# Nanobody edits against a peptidyl-prolyl cis-trans isomerase

Target, a peptidyl-prolyl cis-trans isomerase from a Planctomycetaceae bacterium: MDADAPKEFSTTASGLQYRILRKSDQIKPTAAGIVVVHYRGRLSDGTVFVNSYEGGKPQQVALGKTIQGWQEGLQLIGRGGLIDLKIPPELAYGEAGFVDFSIPPNAVLRYRIELIDVR

Starting nanobody, numbered sequentially along the chain: QVQLVESGGGLVQAGGSLRLSCAASGNLDDVLAMGWYRQTPGSQRELVATIALSFGFGAGNTNYVDSVKGRFTISGDNAKNTVYLQMSSLKPEDTAVYYCNLVQRVGNGVTLERYWGQGTQVTVSS

Backbone model:
Amino acid sequence: MDADAPKEFSTTASGLQYRILRKSDQIKPTAAGIVVVHYRGRLSDGTVFVNSYEGGKPQQVALGKTIQGWQEGLQLIGRGGLIDLKIPPELAYGEAGFVDFSIPPNAVLRYRIELIDVR
Amino acid sequence: QVQLVESGGGLVQAGGSLRLSCAASGNLDDVLAMGWYRQTPGSQRELVATIALSFGFGAGNTNYVDSVKGRFTISGDNAKNTVYLQMSSLKPEDTAVYYCNLVQRVGNGVTLERYWGQGTQVTVSS
């Protein structure tokens, strides 16, 4: 995390909230691109529903096959960057939620995502 | 049109094993998860096991109902759009119709659609 990382979230036109914890001038992913990431996801009550660090391996991900909040958010940082996202349900799983993995209806998802590589 | 083809059900003695398979085909685009639900007459379908295929959840992440933990293992083959359920140490309480389930993202990522197989009977005798 950068020493001067913002303490407050910024909001994009879509409603995505973010703060860049570690800047990078390296290549940014495109919407059609593949990224390699580590990440931790939390519900608004603090419950962690996913944490790639526990498995020890970063994951290769086609950005276009992720929720919209990820697609927009990861394009805000370059390779080696770290970003906090606060994703409204409209950019995640909406009114339906995703009960298979305990995501309730209308959930705001909090992610911290480390962009390891851009392929 | 998404189609799910289940196989592997049948009659087995308590303590035995079965392996269920489910192959998905059709208009597959952004498959988030596949899994297995089961149902006995007069009850609602219950989740048995699911595996995340979407990278936003950590592909390979699994979820099981407590009653099958340590006995059942779900695995997937993304290249074949196929999921497997290895069932071991089967109990009469596991007797049910097992349904393959697929969850796919539609629209701009806010709408999920669920697809179901026709079901395969698993009967565990004493």
């Amino acid at each position: 995390m950068d020493a001067d990382a913002p303490k407050e979230f910024s909001t994009t036109a879509s409603g995505l909230q973010y703060r860049i914890l570690r800047k990078s001038d390296q290549i940014k992913p495109t919407a059609a691109g593949i990224v390699v990431v580590h990440y931790r996801g939390r519900l608004s009550d603090g419950t962690v529903f996913v944490n790639s660090y526990e498995g020890g391996k970063p994951q290769q991900v086609a950005l276009g096959k992720t929720i919209q909040g990820w697609q927009e958010g990861l394009q805000l940082i370059g390779r080696g960057g770290l970003i906090d996202l606060k994703i409204p349900p409209e950019l995640a799983y909406g009114e339906a939620g995703f009960v298979d993995f305990s995501i309730p209806p209308n959930a705001v998802l909090r992610y911290r995502i480390e962009l390891i590589d851009v392929r | 049109q998404v189609q799910l083809v289940e196989s592997g059900g049948g009659l087995v003695q308590a303590g035995g094993s079965l392996r269920l398979s489910c192959a998905a085909s059709g208009n597959l685009d952004d498959v988030l998860a596949m899994g297995w639900y089961r149902q006995t007459p007069g009850s609602q379908r219950e989740l048995v096991a699911t595996i995340a295929l979407s990278f936003g959840f950590g592909a390979g992440n699994t979820n099981y109902v407590d009653s099958v933990k340590g006995r059942f293992t779900i695995s997937g083959d993304n290249a074949k759009n196929t999921v497997y359920l290895q069932m071991s140490s089967l109990k009469p309480e596991d007797t049910a119709v097992y349904y393959c389930n697929l969850v796919q993202r539609v629209g701009n990522g806010v709408t999920l659609e669920r697809y179901w197989g026709q079901g395969t009977q698993v009967t565990v005798s004493s």

All structures and effects on binding described here were computed, not measured.

1. A52V, G56Y and R105S together were predicted to weaken binding, so the starting design remained the baseline. In the binder's CDR2, Ala52 had rested against target Phe101 and the Gly56 backbone had hydrogen-bonded to target Tyr111. In CDR3, Arg105 had bonded to the backbone of target Gly64. The mutant could not be placed reliably on the target, leaving the responsible edit unknown.

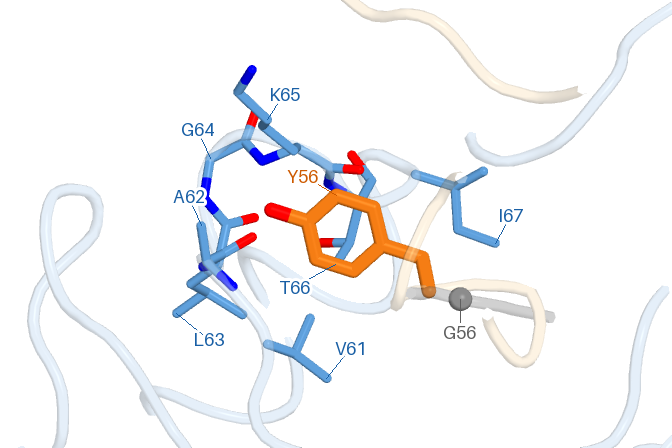
G56Y overlaid on the baseline pose near target Val61, Lys65, Thr66 and Ile67, with the old side chain gray, the new one orange and target residues blue. Dashes in these pictures mark polar contacts in a single prediction; the text follows the consensus of the predictions, so the two can differ.

2. The pair F57L and V110P was predicted to strengthen binding and entered the baseline. In CDR2, Phe57 had touched target Phe49, Tyr93, Phe98, Phe101 and Ile103, while the smaller leucine kept only Phe98 and Phe101. In CDR3, Val110 had merely grazed the target, whereas proline settled against its loop residues Tyr93 and Gly94. Binder Ala33 also reached target Phe101. A rigid proline may suit that loop, though neither edit was tested alone.

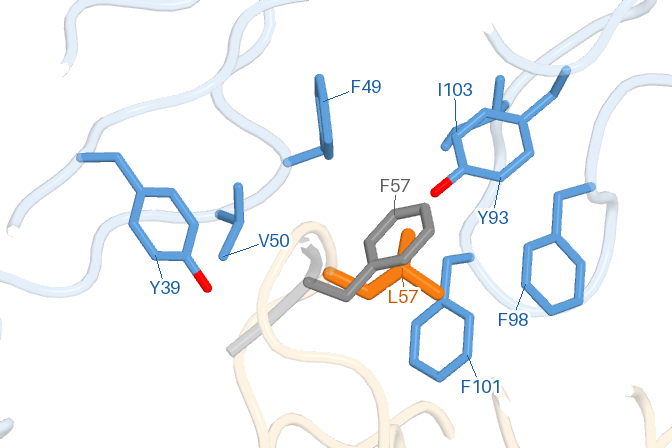
F57L among target Phe49, Tyr93, Phe98, Phe101 and Ile103.

3. With V103D, binding was predicted to weaken sharply, and the edit was dropped. Val103 in CDR3 had lain against the ring of target Phe98, and the mutant had no dependable pose. A carboxylate is probably costly to bury against an aromatic ring, particularly with the target's acidic Asp100 nearby.

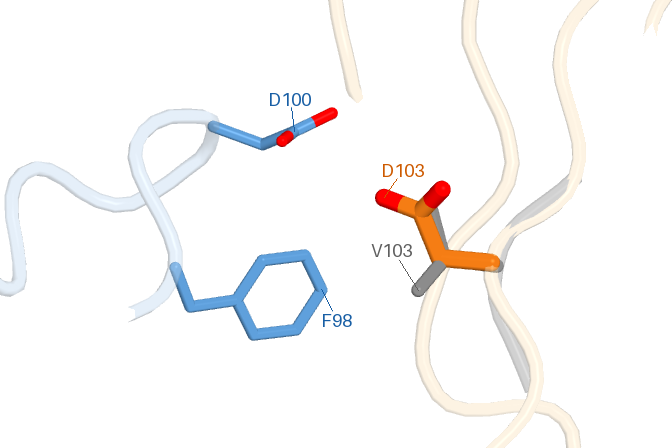
V103D overlaid on the baseline pose beside target Phe98 and Asp100.

4. I51L with P110M was predicted to weaken binding, leaving the baseline unchanged. Binder residue 51 in CDR2 hardly touched target Phe101 in either form. Met110 gave up the proline's packing on target Tyr93 and Gly94 and only brushed Gln68 and Glu90. Elsewhere, binder Leu112 left target Phe98, while binder Ala33 gained it and Leu57 reached target Tyr93. The lost proline contacts seemed the likelier cause, since a flexible methionine may sit less steadily on this loop.

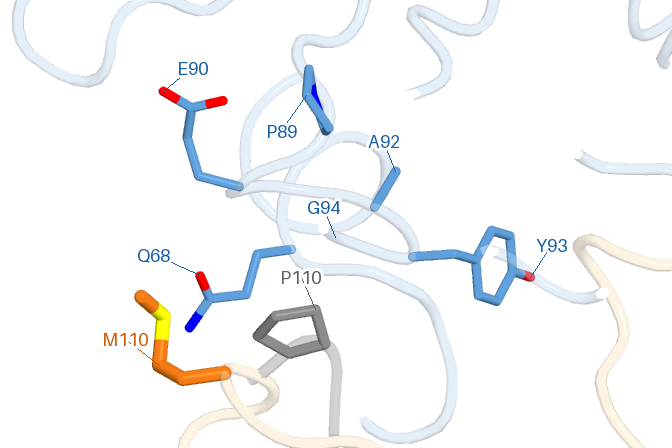
P110M near target Gln68, Glu90, Tyr93 and Gly94.

5. F55P alone was predicted to strengthen binding and was carried forward. Phe55 in CDR2 had packed against target Gln59 and Val61, with a backbone hydrogen bond to the strand residue Tyr39. Proline kept that bond and Val61 but lost Gln59, and binder Leu57 now met target Tyr93. The aromatic ring was evidently dispensable, and proline may have held CDR2 in a shape that seated its neighbours better.

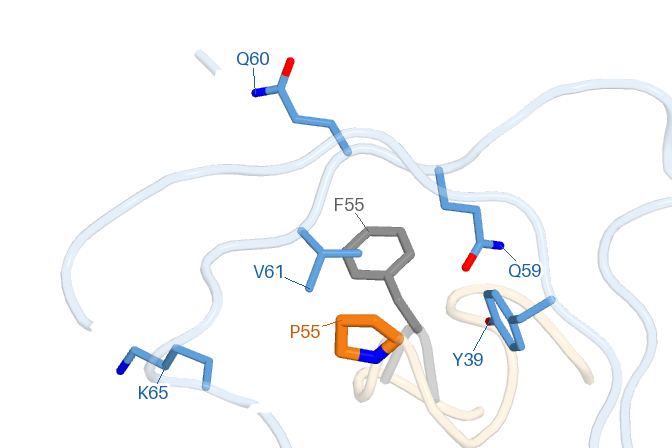
F55P beside target Tyr39, Gln59 and Val61.

6. G56D and N108K were predicted to strengthen binding greatly, and both joined the baseline. Asp56 in CDR2 retained the glycine's backbone bond to target Tyr111, packed against Ile67 and Trp70, and hydrogen-bonded to Tyr93 and the Ile67 backbone. In CDR3, Asn108 had bonded to target Gln68 and Gln71, but lysine only skimmed Gln68. Binder Pro55 gained target Thr66, while binder Gly58 and Arg105 lost bonds to target Tyr39 and Thr66, respectively. The contacts suggested that the short, polar Asp56 drove the gain, although it was not tested separately.

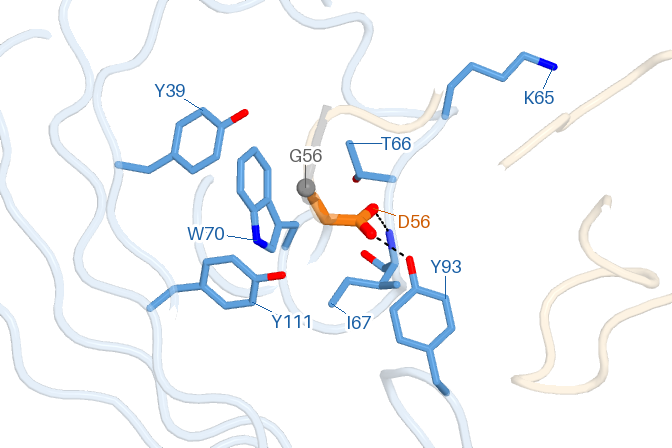
G56D among target Ile67, Trp70, Tyr93 and Tyr111.

7. L57Y was predicted to weaken binding severely and was not kept. Binder Leu57 had nestled among target Tyr93, Phe98 and Phe101, but tyrosine yielded no trustworthy complex. Phenylalanine had fitted here in the starting design, so ring size alone was an incomplete explanation. The added hydroxyl may have lacked a partner, or the edited CDR2 may have left less room.

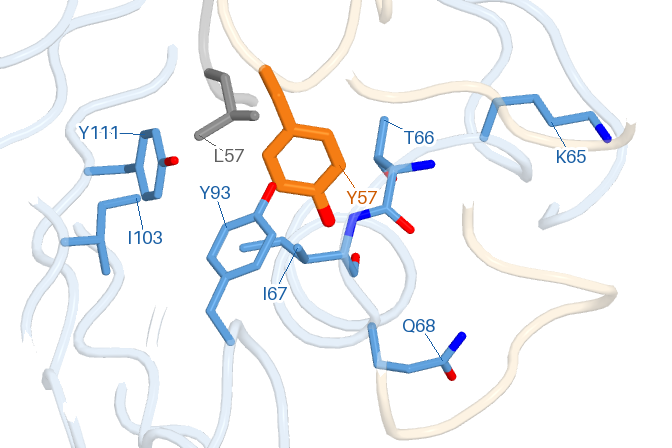
L57Y overlaid on the baseline pose near target Ile67, Tyr93, Ile103 and Tyr111.

8. Combining D30N and L57W was predicted to weaken binding heavily, so the baseline stood. Asp30 in CDR1 had lain against target Lys65, and asparagine removed its negative charge. Tryptophan put a much larger ring where binder Leu57 had met the target's aromatic cluster. No reliable pose emerged. Crowding at position 57 would agree with the tyrosine result, but D30N may also have contributed.

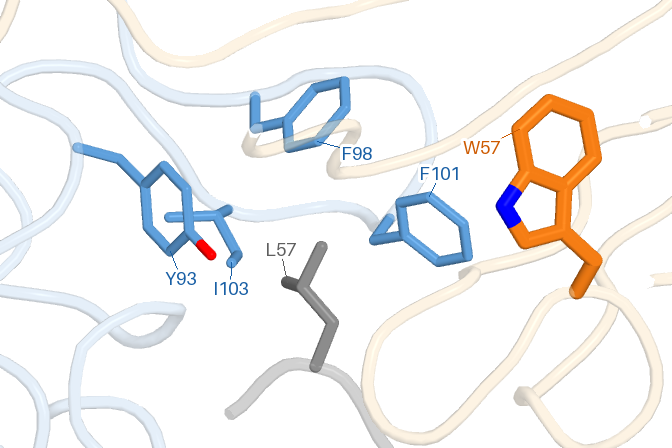
L57W overlaid on the baseline pose among target Tyr93, Phe98, Phe101 and Ile103.

9. D56M and R114Y were predicted to weaken binding by a wide margin, and both were discarded. Binder Met56 packed against target Thr66, Ile67 and Trp70 and kept the backbone bond to Tyr111, but lost the aspartate's bonds to Ile67 and Tyr93. In CDR3, Tyr114 only grazed target Phe98, where arginine had formed a salt bridge with Asp100. Binder Pro55 and Leu57 also lost contact with target Thr66 and Tyr93, respectively. Each edit removed polar pairing, so either could have been costly.

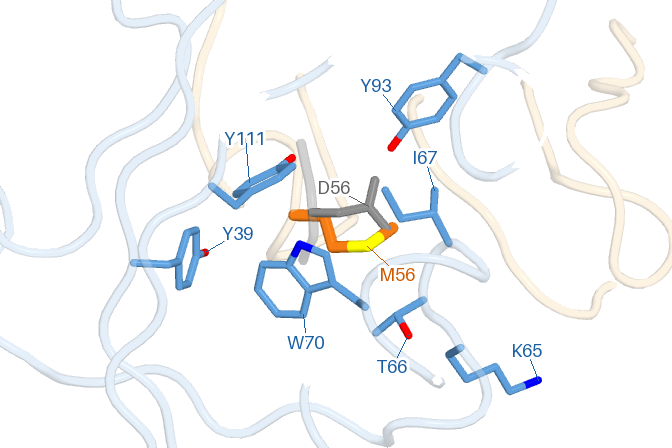
D56M among target Thr66, Ile67, Trp70, Tyr93 and Tyr111.

10. The CDR2 edits I51P, P55K and D56G were predicted to weaken binding markedly, and none was retained. Binder Ile51 had scarcely touched the target, but Pro55 had engaged its Tyr39, Val61 and Thr66, and Asp56 had been bonded to its Ile67 and Tyr93. The mutant's placement was too uncertain to interpret. Losing the aspartate side chain and moving the proline could both have unsettled the loop.

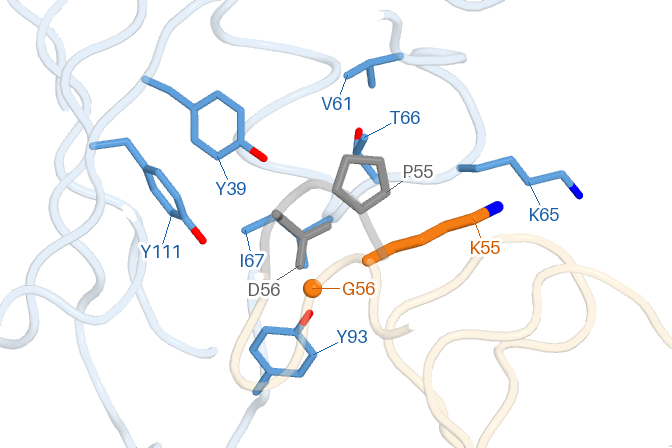
D56G and P55K overlaid on the baseline pose near target Tyr39, Val61, Thr66, Ile67 and Tyr93.

11. Binding was predicted to weaken with L32V, S54L and L57V, which were set aside. Val32 in CDR1 still touched target Phe98, and Val57 in CDR2 still met Tyr93, Phe98 and Phe101. Binder Leu54 packed against target Lys65, which serine had hardly reached, but binder Asp29 lost its salt bridge to that lysine and Ala33 left target Phe98. Binder Pro55 traded target Thr66 for Tyr39 and Trp70, and binder Arg105 bonded to the Lys65 backbone. The shorter valines may have filled the aromatic patch less well, but these mixed changes identified no single cause.

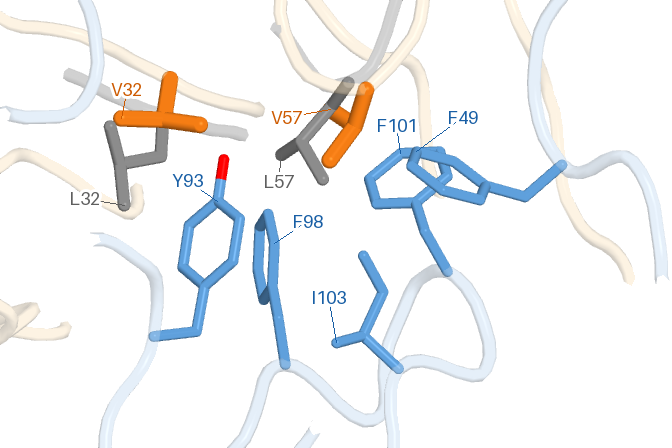
L57V and L32V near target Tyr93, Phe98 and Phe101.

12. D30E plus D56F was predicted to weaken binding and did not replace the baseline. Binder Glu30 stayed against target Lys65, although neighbouring Asp29 lost its backbone bond to it. Binder Phe56 packed against target Thr66, Ile67 and Trp70, and its backbone bonded to Tyr39, but the bonds to Ile67, Tyr93 and Tyr111 disappeared. Binder Gly58 also bonded to target Tyr39, while Pro55 and Ala33 lost target Val61 and Phe98, respectively. As with methionine, nonpolar packing may have been a poor substitute for the aspartate's hydrogen bonds.

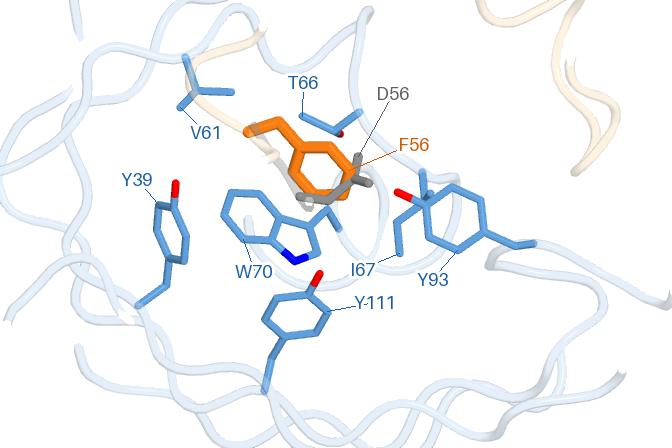
D56F among target Tyr39, Thr66, Ile67, Trp70 and Tyr93.

13. D30E by itself was predicted to weaken binding and was dropped. Glutamate kept the charge and the contact with target Lys65, but binder Asp29 again lost its backbone bond to that residue. The longer side chain may have nudged CDR1 out of position. This also meant that the previous mutant's decline could not be assigned to D56F alone.

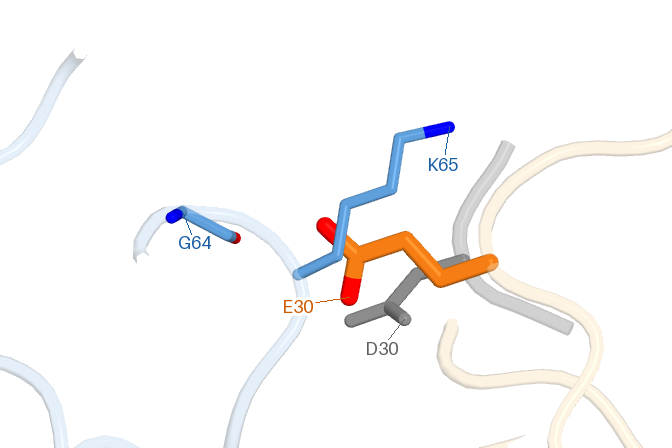
D30E beside target Gly64 and Lys65.

14. The CDR3 edits Q104K, T111S and L112M were predicted to strengthen binding, and all became part of the baseline. Binder positions 104 and 111 made no lasting target contact before or after, and Met112 lay against target Tyr93 and Phe98 as leucine had. Framework Leu47 gained target Asp100, while binder Asp29 and Asp30 lost their contacts with target Lys65. Methionine may have conformed better to the rings, but the contacts did not clearly explain the gain.

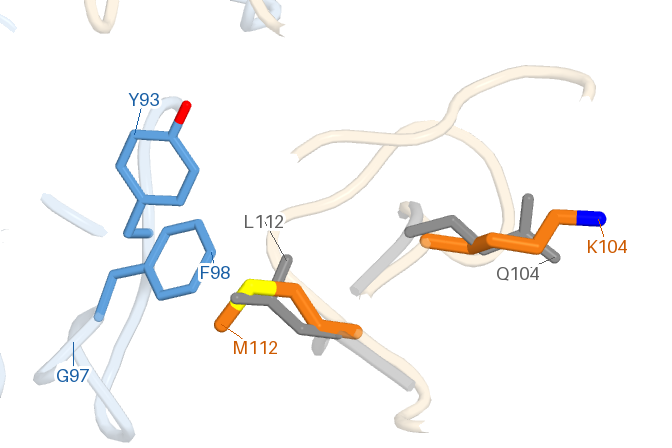
L112M and Q104K, with target Tyr93, Gly97 and Phe98.

15. N101F was predicted to weaken binding and was left out. Asn101 in CDR3 had only brushed target Asp100, whereas phenylalanine packed against it, and binder Asn61 gained a bond to the backbone of target Phe49. The added contacts did not account for the decline. One possibility was that the nonpolar ring shielded the Asp100 carboxylate from water without offering a hydrogen bond.

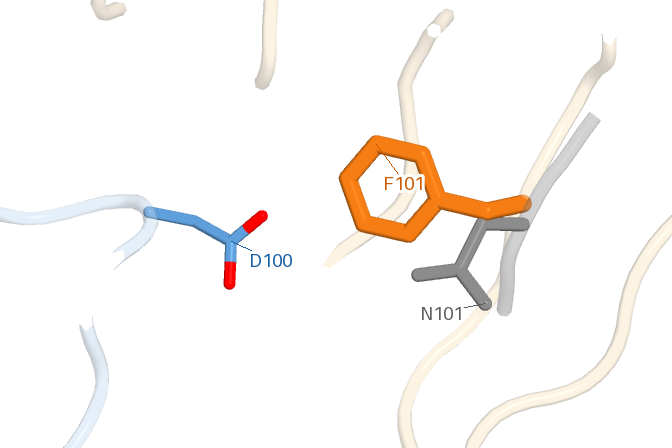
N101F beside target Asp100.

16. For A52N, L57I and G58T, all in CDR2, binding was predicted to weaken substantially, and the baseline was kept. Binder Asn52 still met target Phe101, and Ile57 kept the leucine's aromatic partners. Binder Thr58 added hydrogen bonds to target Tyr39, which glycine had barely reached, while framework Leu47 left target Asp100. So large a decline was not evident from the contacts. A polar amide against Phe101, or branching close to the backbone at positions 57 and 58, may have fitted poorly.

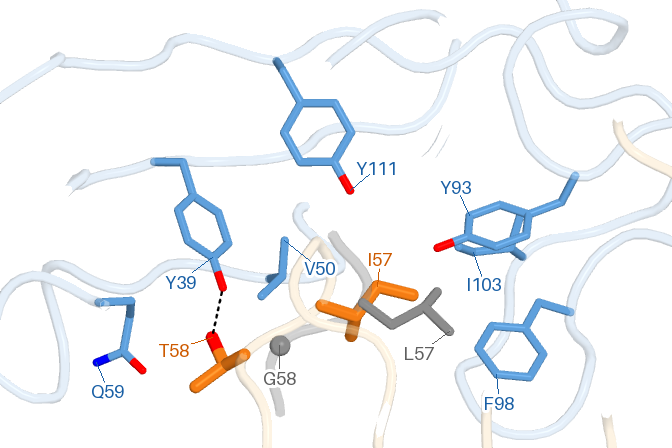
L57I and G58T near target Tyr39, Val50, Tyr93 and Phe98.

17. L32F with P110F was predicted to weaken binding considerably, and neither was adopted. Phe32 in CDR1 extended beyond target Phe98 to Ile67 and Tyr93, and binder Ala33 gained target Phe98. Phe110 in CDR3 kept target Tyr93 but lost the proline's contacts with Glu90 and Gly94. A poorer fit to this loop would agree with the methionine mutant, though the larger ring at position 32 may also have crowded the site.

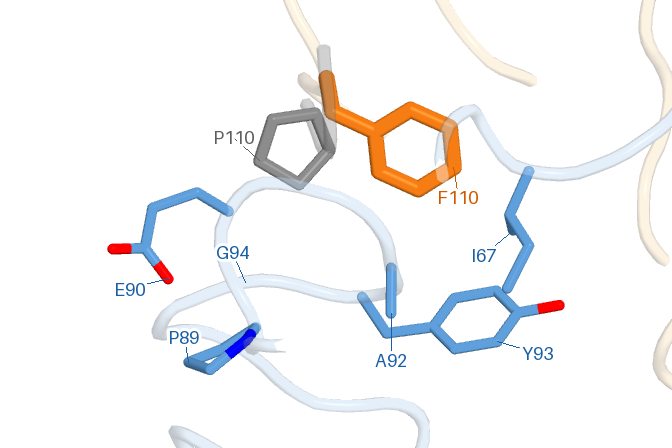
P110F near target Glu90, Tyr93 and Gly94.

The best design was mutant 14, carrying F55P, G56D, F57L, Q104K, N108K, V110P, T111S and L112M. It had a confidently modelled interface and was predicted to bind far more strongly than the start.

Final nanobody: QVQLVESGGGLVQAGGSLRLSCAASGNLDDVLAMGWYRQTPGSQRELVATIALSPDLGAGNTNYVDSVKGRFTISGDNAKNTVYLQMSSLKPEDTAVYYCNLVKRVGKGPSMERYWGQGTQVTVSS

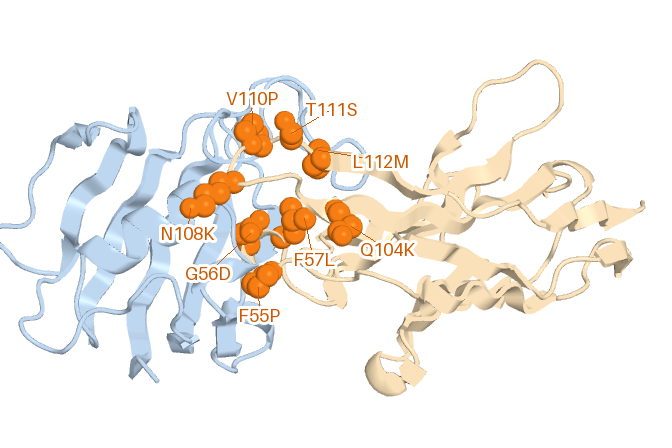
The final complex, with the target pale blue, the binder pale orange and side chains that differ from the start as orange spheres.

The predictions favored covering target Tyr93, Phe98 and Phe101 with nonpolar side chains of small to medium size: binder Leu32, Ala33, Ala52, Leu57, Val103 and Met112. They also favored proline at binder position 55, against target Val61 and Thr66, and at 110, against Glu90, Tyr93 and Gly94. Polar target groups were best met by polar partners. Binder Asp56 bonded to target Ile67, Tyr93 and Tyr111, while binder Tyr37, Asn63 and Arg114 engaged target Asp100. Several of these preferences rested on combined edits or on residues that were never varied.

The clearest edits to avoid, each tested alone, were aspartate at binder position 103, tyrosine at 57, phenylalanine at 101 and glutamate at 30. Combined mutants also argued against tryptophan, valine or isoleucine at 57 and against replacing Asp56, Pro110 or Arg114. Overall, the predictions favored a close fit and matched polarity over added bulk or extra contacts.